The target is UPF0125 protein DZC73_14975, from Pseudomonadota.

Target sequence: MASADIRVVVAYSPGPRVVDQVDLVLPAGATVLEALQASGVIDRHPEIDPTQAKLGVWGKLRQPGDVLRDADRVEVYRPLKVDPKEARRQRYQSHRETVKAREAQKKARESH

Starting binder sequence: SDEEFEEFLDNFEFNGPFEDYEDFRRILIRSMKRYGIPASPSQLRRRLRAARRKYYEYHPELAQ

Computed backbone of the complex, before any changes:
């Protein structure tokens, strides 16, 4: 019955400016993991380790068993081997904004 | 409140998946609605400026 279904999006970015995004219709009560499986995103991106991947909804970390709401955006976060802040450090090594950048970088690392 | 927003932003995943800044901005606004972070128009403008700065710290290649 269509009225019992939810519409969700599953998204993954394998690199800059690229997002693999899939729209799905799932039964009400569907979980993060179920949406991920139905989307085929893991199969299309072999760099994702399904036992270690971070998952989220609308930018917040979630667990595979968490129940989705209608219109949720399920996200798989790219596995990072290199800290993105290292590239930024080369750009921000000047004296300008040094204190703000270090505080923001420290805070971002703590929340990551 | 601003404290509530800072805590929200500290726990937000800036690593994507976003195509560009406009995509990030749309998703951030939607995340605020999803997780109950209300904002007046002036609060939203201020919050988006702070969030934009943090976005380009995570994605410096997109600022150039």

All structures and binding changes described here are computational predictions, not experimental observations.

The first variant carries D10E, in binder helix 1, where D10 has no stable contact with the target. The substitution is predicted to be neutral for affinity. E10 makes no stable contact either, so a longer side chain with the same charge probably changes little. The starting sequence remains the working design.

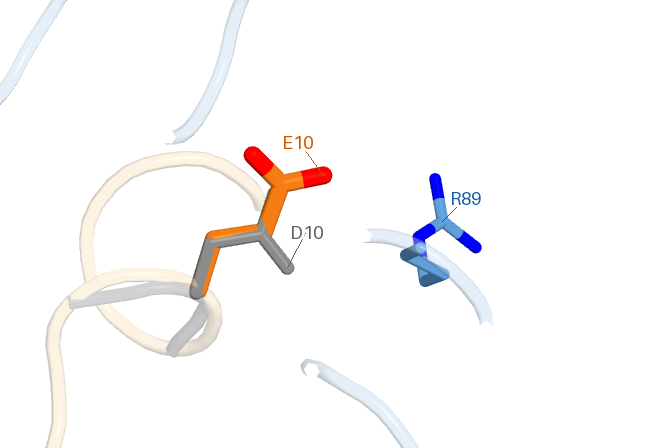
D10E near target R89, with the old binder overlaid on the new pose, the old side chain in gray, the new one in orange and the target in blue. In every panel, a dashed line is a polar contact in that particular model; the text goes by what most predictions agree on, which may be fewer bonds.

E19L+R47Y changes a loop glutamate that lies against target R17 and a helix 3 arginine outside the interface. After these mutations, the binder is predicted to hold the target more tightly than the working design does. L19 still rests on R17, perhaps suiting the nonpolar stem of that side chain, while Y47 makes no lasting contact. Neither mutation is tested alone, and both enter the working design.

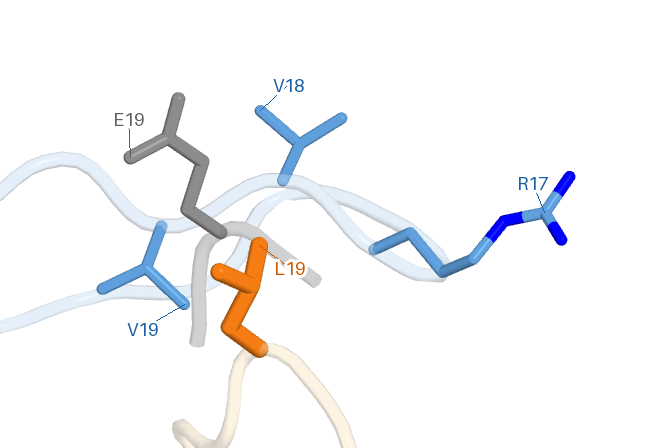
E19L with target R17, V18 and V19.

F8L+E13D+F18Y+R34Y alters four binder positions. F8 contacts target K60, E13 has a backbone hydrogen bond with target G59 and lies against L61 and Y77, F18 grazes target V19, and R34 meets target W58 and R69 and forms a salt bridge with D72. The combination counts as a heavy loss for predicted binding. The pose shifts, and Y34 trades the salt bridge for a hydrogen bond. D13 loses G59 and L61 and sits near the like-charged target E86. Either change could contribute to the loss.

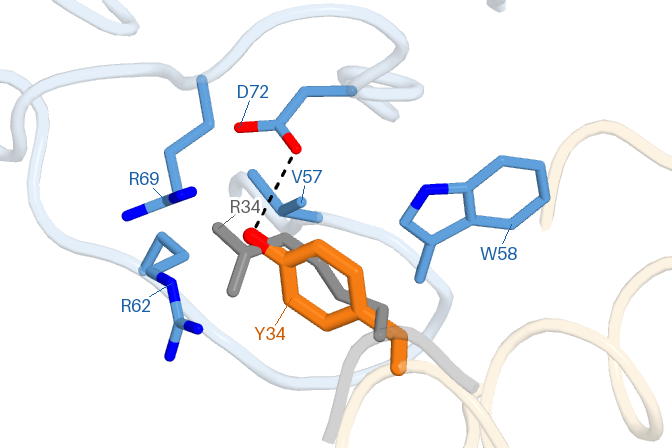
R34Y with target V57, W58, R62, R69 and D72.

L62E replaces a leucine near the binder's C-terminus that has no regular target partner. Predicted affinity goes up, and the mutation is kept. E62 only brushes target R17, so direct contact explains little. A general attraction to the target's basic residues may help.

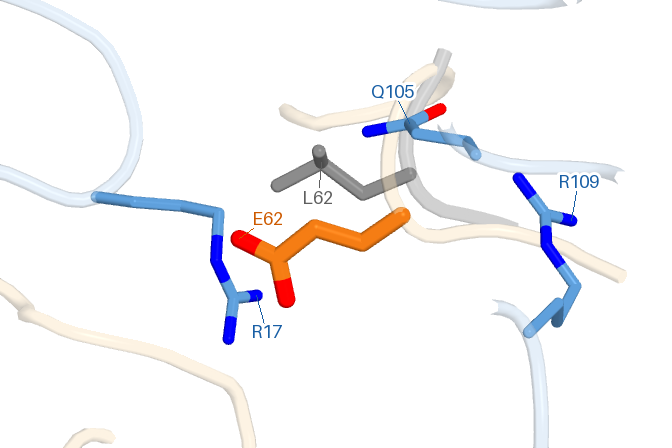
L62E with target R17, Q105 and R109.

In N15F+P17L+L19V+I27Q, the replaced P17 nestles among target A11, Y12, S13, E75 and Y77, with a backbone hydrogen bond to R73. N15 grazes target R78 and L80, L19 rests on target R17, and I27 in helix 2 covers target W58 and R73. In the model, these mutations appear to leave the binder far worse at binding. The binder shifts: F15 has no stable contact, L17 loses A11, residue 19 moves to target V19, and Q27 loses R73. A poorer fit at 17 and 27 is a plausible cause, though not an isolated one.

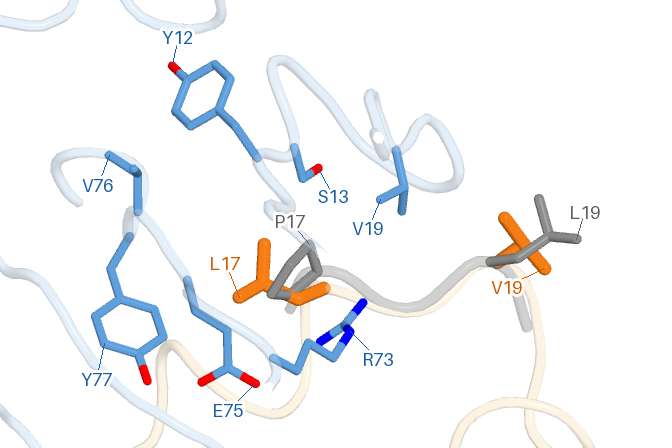
P17L and L19V with target Y12, S13, V19, R73, E75 and Y77.

F12W+E13V+P17Y+E62K modifies the binder at F12 and E13, both against target G59, at P17 in its pocket, and at E62 beside target R17. Computed affinity falls sharply. In the altered pose, W12 adds contact with target W58 and a hydrogen bond to G59, but V13 and K62 disengage and Y17 keeps only target Y77. The loop probably loses much more than the tryptophan adds.

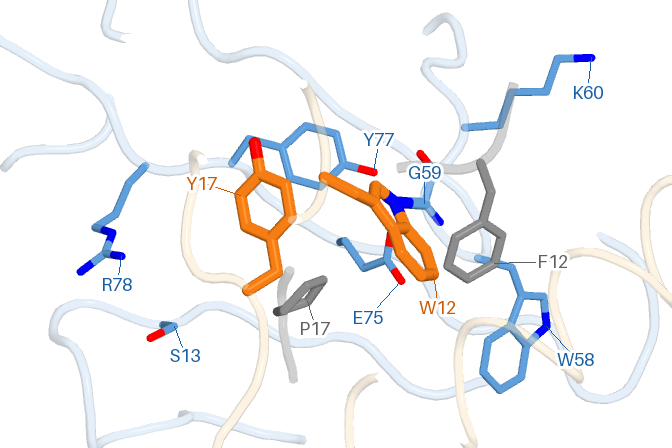
P17Y and F12W with target S13, W58, G59, E75 and Y77.

L19Y+A51G changes the leucine on target R17 and a helix 3 alanine with no target partner. The substitutions are predicted to have no real effect on affinity and are not kept. Y19 lies against R17 as leucine does, and G51 stays out of contact, suggesting that position 19 accepts more than one large side chain.

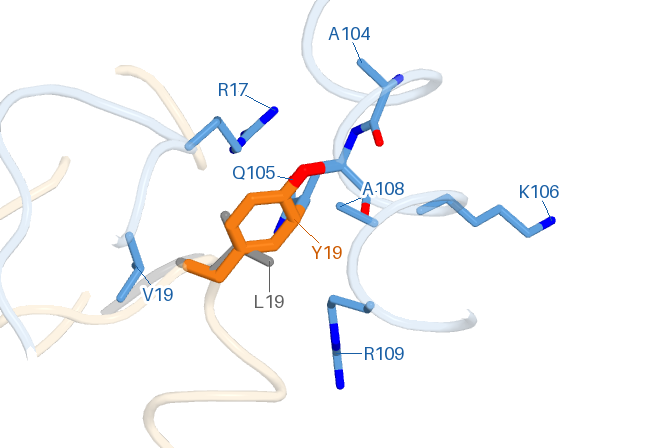
L19Y, with the old binder overlaid on the new pose, near target R17, V19, Q105 and R109.

E13L+Y35L replaces E13, bonded to the target G59 backbone, and Y35 in helix 2, which lies against target W58 and K60 and hydrogen bonds to R62 and the V57 backbone. With both mutations, the modelled grip is much looser than that of the working design. The pose changes, L13 leaves the interface, and L35 retains only K60. Leucine lacks tyrosine's ring and hydroxyl, which likely matters, but the lost loop contacts could matter as much.

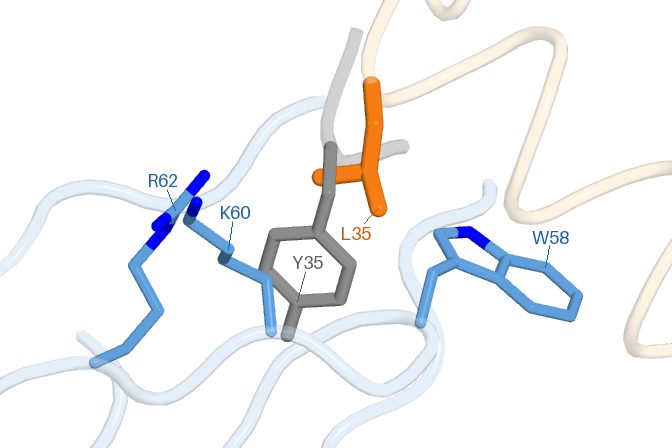
Y35L, with the old binder overlaid on the new pose, near target W58, K60 and R62.

N11E changes a helix 1 asparagine that lightly touches target G59 and K60. It rates as neutral for predicted binding and is not adopted here. E11 forms a salt bridge with K60, while binder F8 loses its packing and backbone hydrogen bond to that lysine. The gain and the loss may cancel.

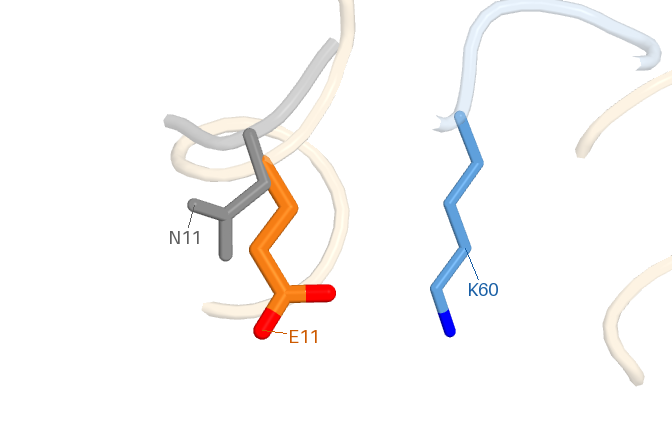
N11E with target K60.

P17L+I27T replaces the pocket proline and the isoleucine spanning target W58 and R73. Predicted affinity is down by a wide margin. In a shifted pose, L17 loses target Y12, Y77 and the bond to R73, T27 reaches only W58, and binder E13 no longer packs against target G59 and L61. Proline's compact, rigid ring may set the loop's shape, although the smaller, more polar residue at 27 could share the blame.

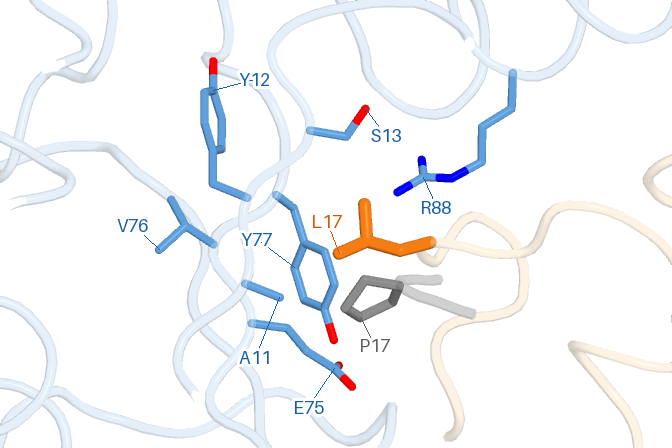
P17L with target A11, Y12, S13, E75 and Y77.

F18N+E62Y alters two loop residues in glancing contact with target V19 and R17, respectively. The model suggests that the pair makes the binder worse at binding. This is despite Y62 settling against target P16 and R17 and hydrogen bonding to the R17 backbone. Binder L19 slides from R17 to target V18 and V19, and binder Y35 loses target W58. Removing the charge at 62, or any support F18 gives the binder's fold, may outweigh the new contacts.

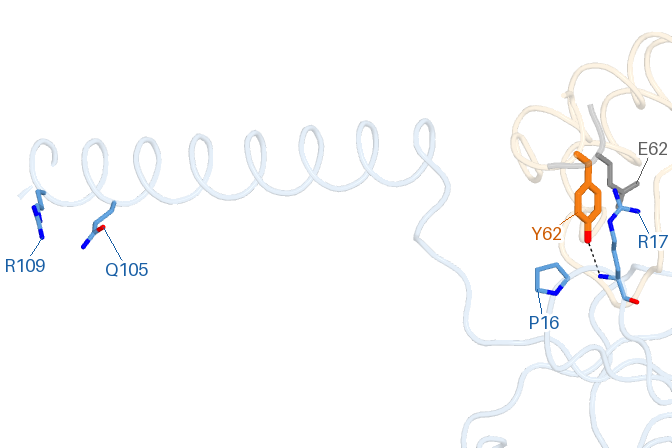
E62Y with target P16, R17, Q105 and R109.

I27E+Y35M modifies helix 2 at two residues that touch target W58, with I27 also on target R73 and Y35 bonded to target V57 and R62. Expected affinity drops steeply. The binder repositions and E27 forms a salt bridge with R73, but both new residues lose W58, and M35 makes neither hydrogen bond. An added charge pair seems a poor exchange for that packing and bonding.

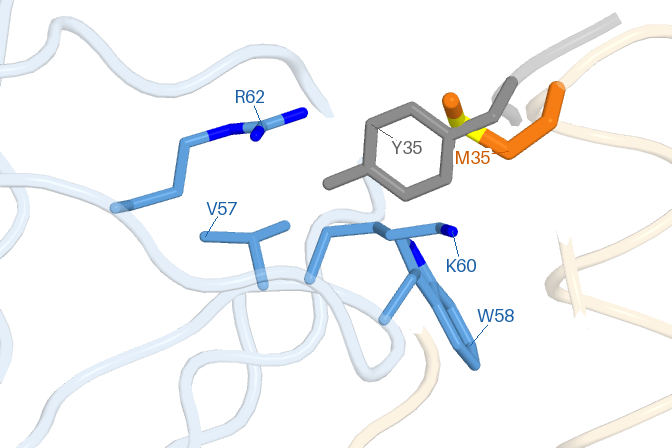
Y35M with target V57, W58, K60 and R62.

N11E+N15G+L28F+S31A spans helix 1, the loop and helix 2. N11 grazes target G59 and K60, N15 grazes target R78 and L80, L28 has no stable partner, and S31 lies on target W58 and hydrogen bonds to its backbone. The substitutions are predicted to enhance affinity, and all four join the working design. The pose shifts, E11 pairs with K60 as binder F8 loses its bond there, and A31 stays on W58 without the hydrogen bond. G15 brushes R78, and F28 remains off the interface. Because N11E alone is neutral, the gain probably needs at least one of the others: glycine may ease the loop's turn, phenylalanine may fill the binder's core, and alanine favors a helix.

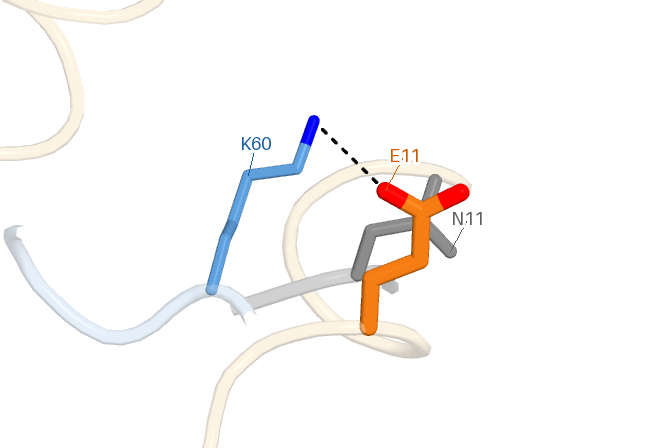
N11E beside target K60.

E13F replaces a glutamate that now has a salt bridge with target K54, alongside its contacts with G59, L61 and Y77. After this mutation, the binder is expected to hold on more loosely than the working design. F13 keeps the backbone bond to G59 and the contact with Y77, but loses the salt bridge and the packing against G59 and L61. As a single mutation, it suggests that glutamate's charge and shape matter beyond the backbone bond.

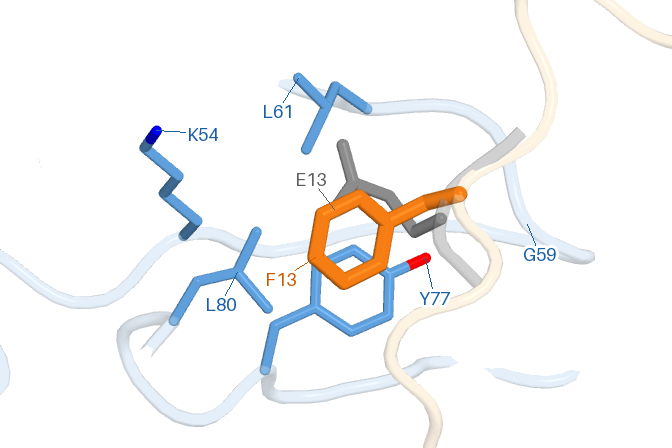
E13F with target K54, G59, L61, Y77 and L80.

F8R+D20E changes F8, which by now has no stable target contact, and loop residue D20, which skims target R17. The pair is a major setback for predicted binding. E20 still skims R17, R8 puts a positive charge near target K60, and binder Y35 loses its packing against target V57. Charge repulsion is one possible cause, and loss of phenylalanine's support within the binder is another.

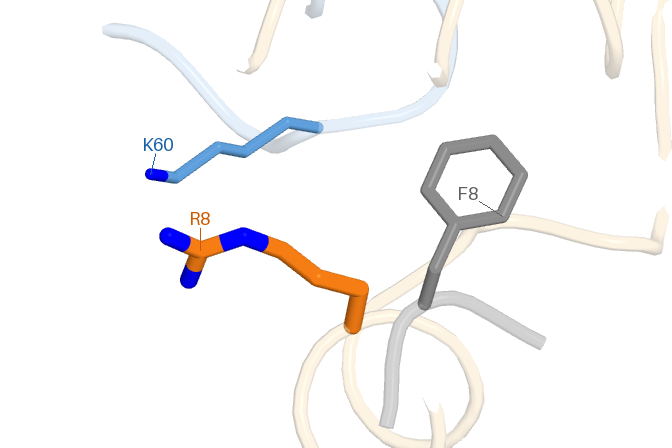
F8R with target K60.

P17H+L19W+I27Y+R34G replaces the pocket proline, the leucine on target R17, the isoleucine on target W58 and R73, and the arginine paired with target D72. As modelled, the variant appears much poorer at binding. In the new pose, H17 hydrogen bonds to R73, W19 to the R17 backbone, and Y27 to target G59 and E75. However, H17 loses target A11, Y12 and S13, and G34 makes no stable contact. The extra hydrogen bonds apparently cannot make up for what is removed.

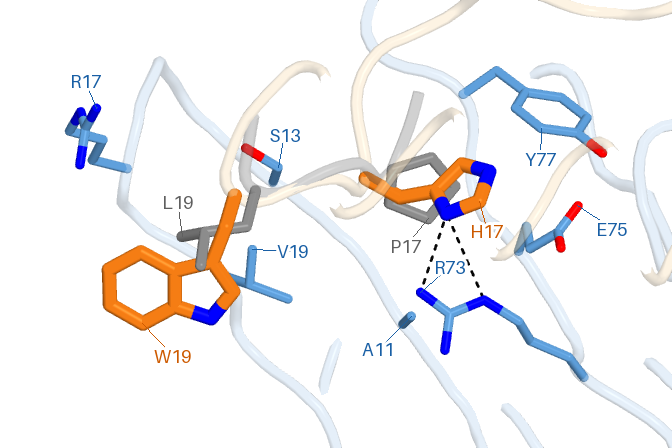
P17H and L19W, with the old binder overlaid on the new pose, near target A11, S13, R17, V19, R73, E75 and Y77.

A31T+E57R modifies the binder at the alanine on target W58 and at a helix 3 glutamate now without a stable partner. Computed affinity declines greatly. T31 still touches W58 and R57 makes no lasting contact, while binder Y35 loses its packing against target V57. These small changes do not readily explain so large a drop. Branched threonine may fit the helix poorly, or the charge reversal may be unfavorable near a basic stretch of the target.

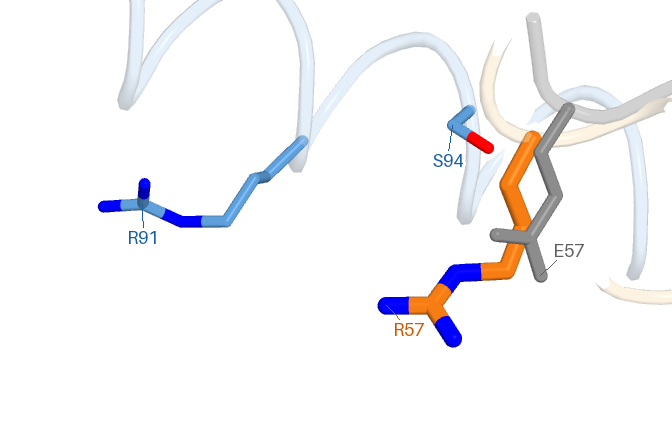
E57R with target R91 and S94.

E11N+A31M replaces the glutamate paired with target K60 and the alanine on target W58. The substitutions are predicted to reduce affinity severely. N11 loses the salt bridge, M31 extends across W58 to target G59, and binder Y35 again loses its packing against target V57. Since exchanging asparagine and glutamate at 11 is neutral in an earlier background, crowding by methionine is a reasonable suspect, though it is not tested alone.

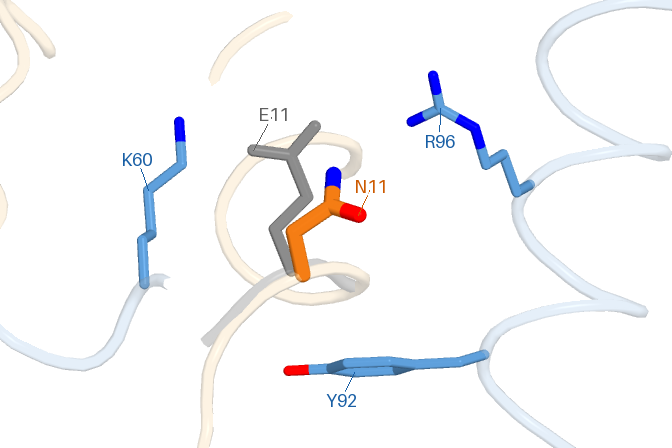
E11N, with the old binder overlaid on the new pose, near target K60, Y92 and R96.

The best design overall carries N11E+N15G+E19L+L28F+S31A+R47Y+L62E. It is predicted to bind far better than the starting binder, and its interface is modelled with confidence.

Final binder sequence: SDEEFEEFLDEFEFGGPFLDYEDFRRIFIRAMKRYGIPASPSQLRRYLRAARRKYYEYHPEEAQ

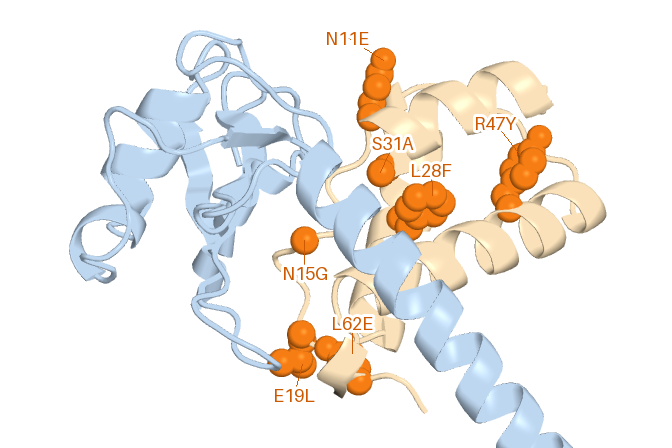
The final complex, with the target in pale blue, the binder in pale orange and the side chains that differ from the start as orange spheres.

The predictions favor a binder that meets this target with the loop after helix 1 and one face of helix 2. In the loop, they favor proline at 17, fitted among target A11, Y12, S13, E75 and Y77, and glutamate at 13, which pairs with target K54 and bonds to the G59 backbone beside binder F12. On helix 2, binder I27, R30, A31, R34 and Y35 surround target W58. The preferred set has a nonpolar side chain at 27, a small one at 31, arginine at 34 to pair with target D72, and tyrosine at 35 to bond to the target V57 backbone. Most of these preferences are inferred from combined mutations.

At the edges, the predictions accept leucine or tyrosine at binder position 19 and glutamate at 11 beside target K60, and they favor glutamate at 62. They weigh against replacing binder E13 or P17, enlarging residue 31, adding positive charge at 8, 57 or 62, and giving up the packing around target W58 or the proline pocket in exchange for new polar contacts.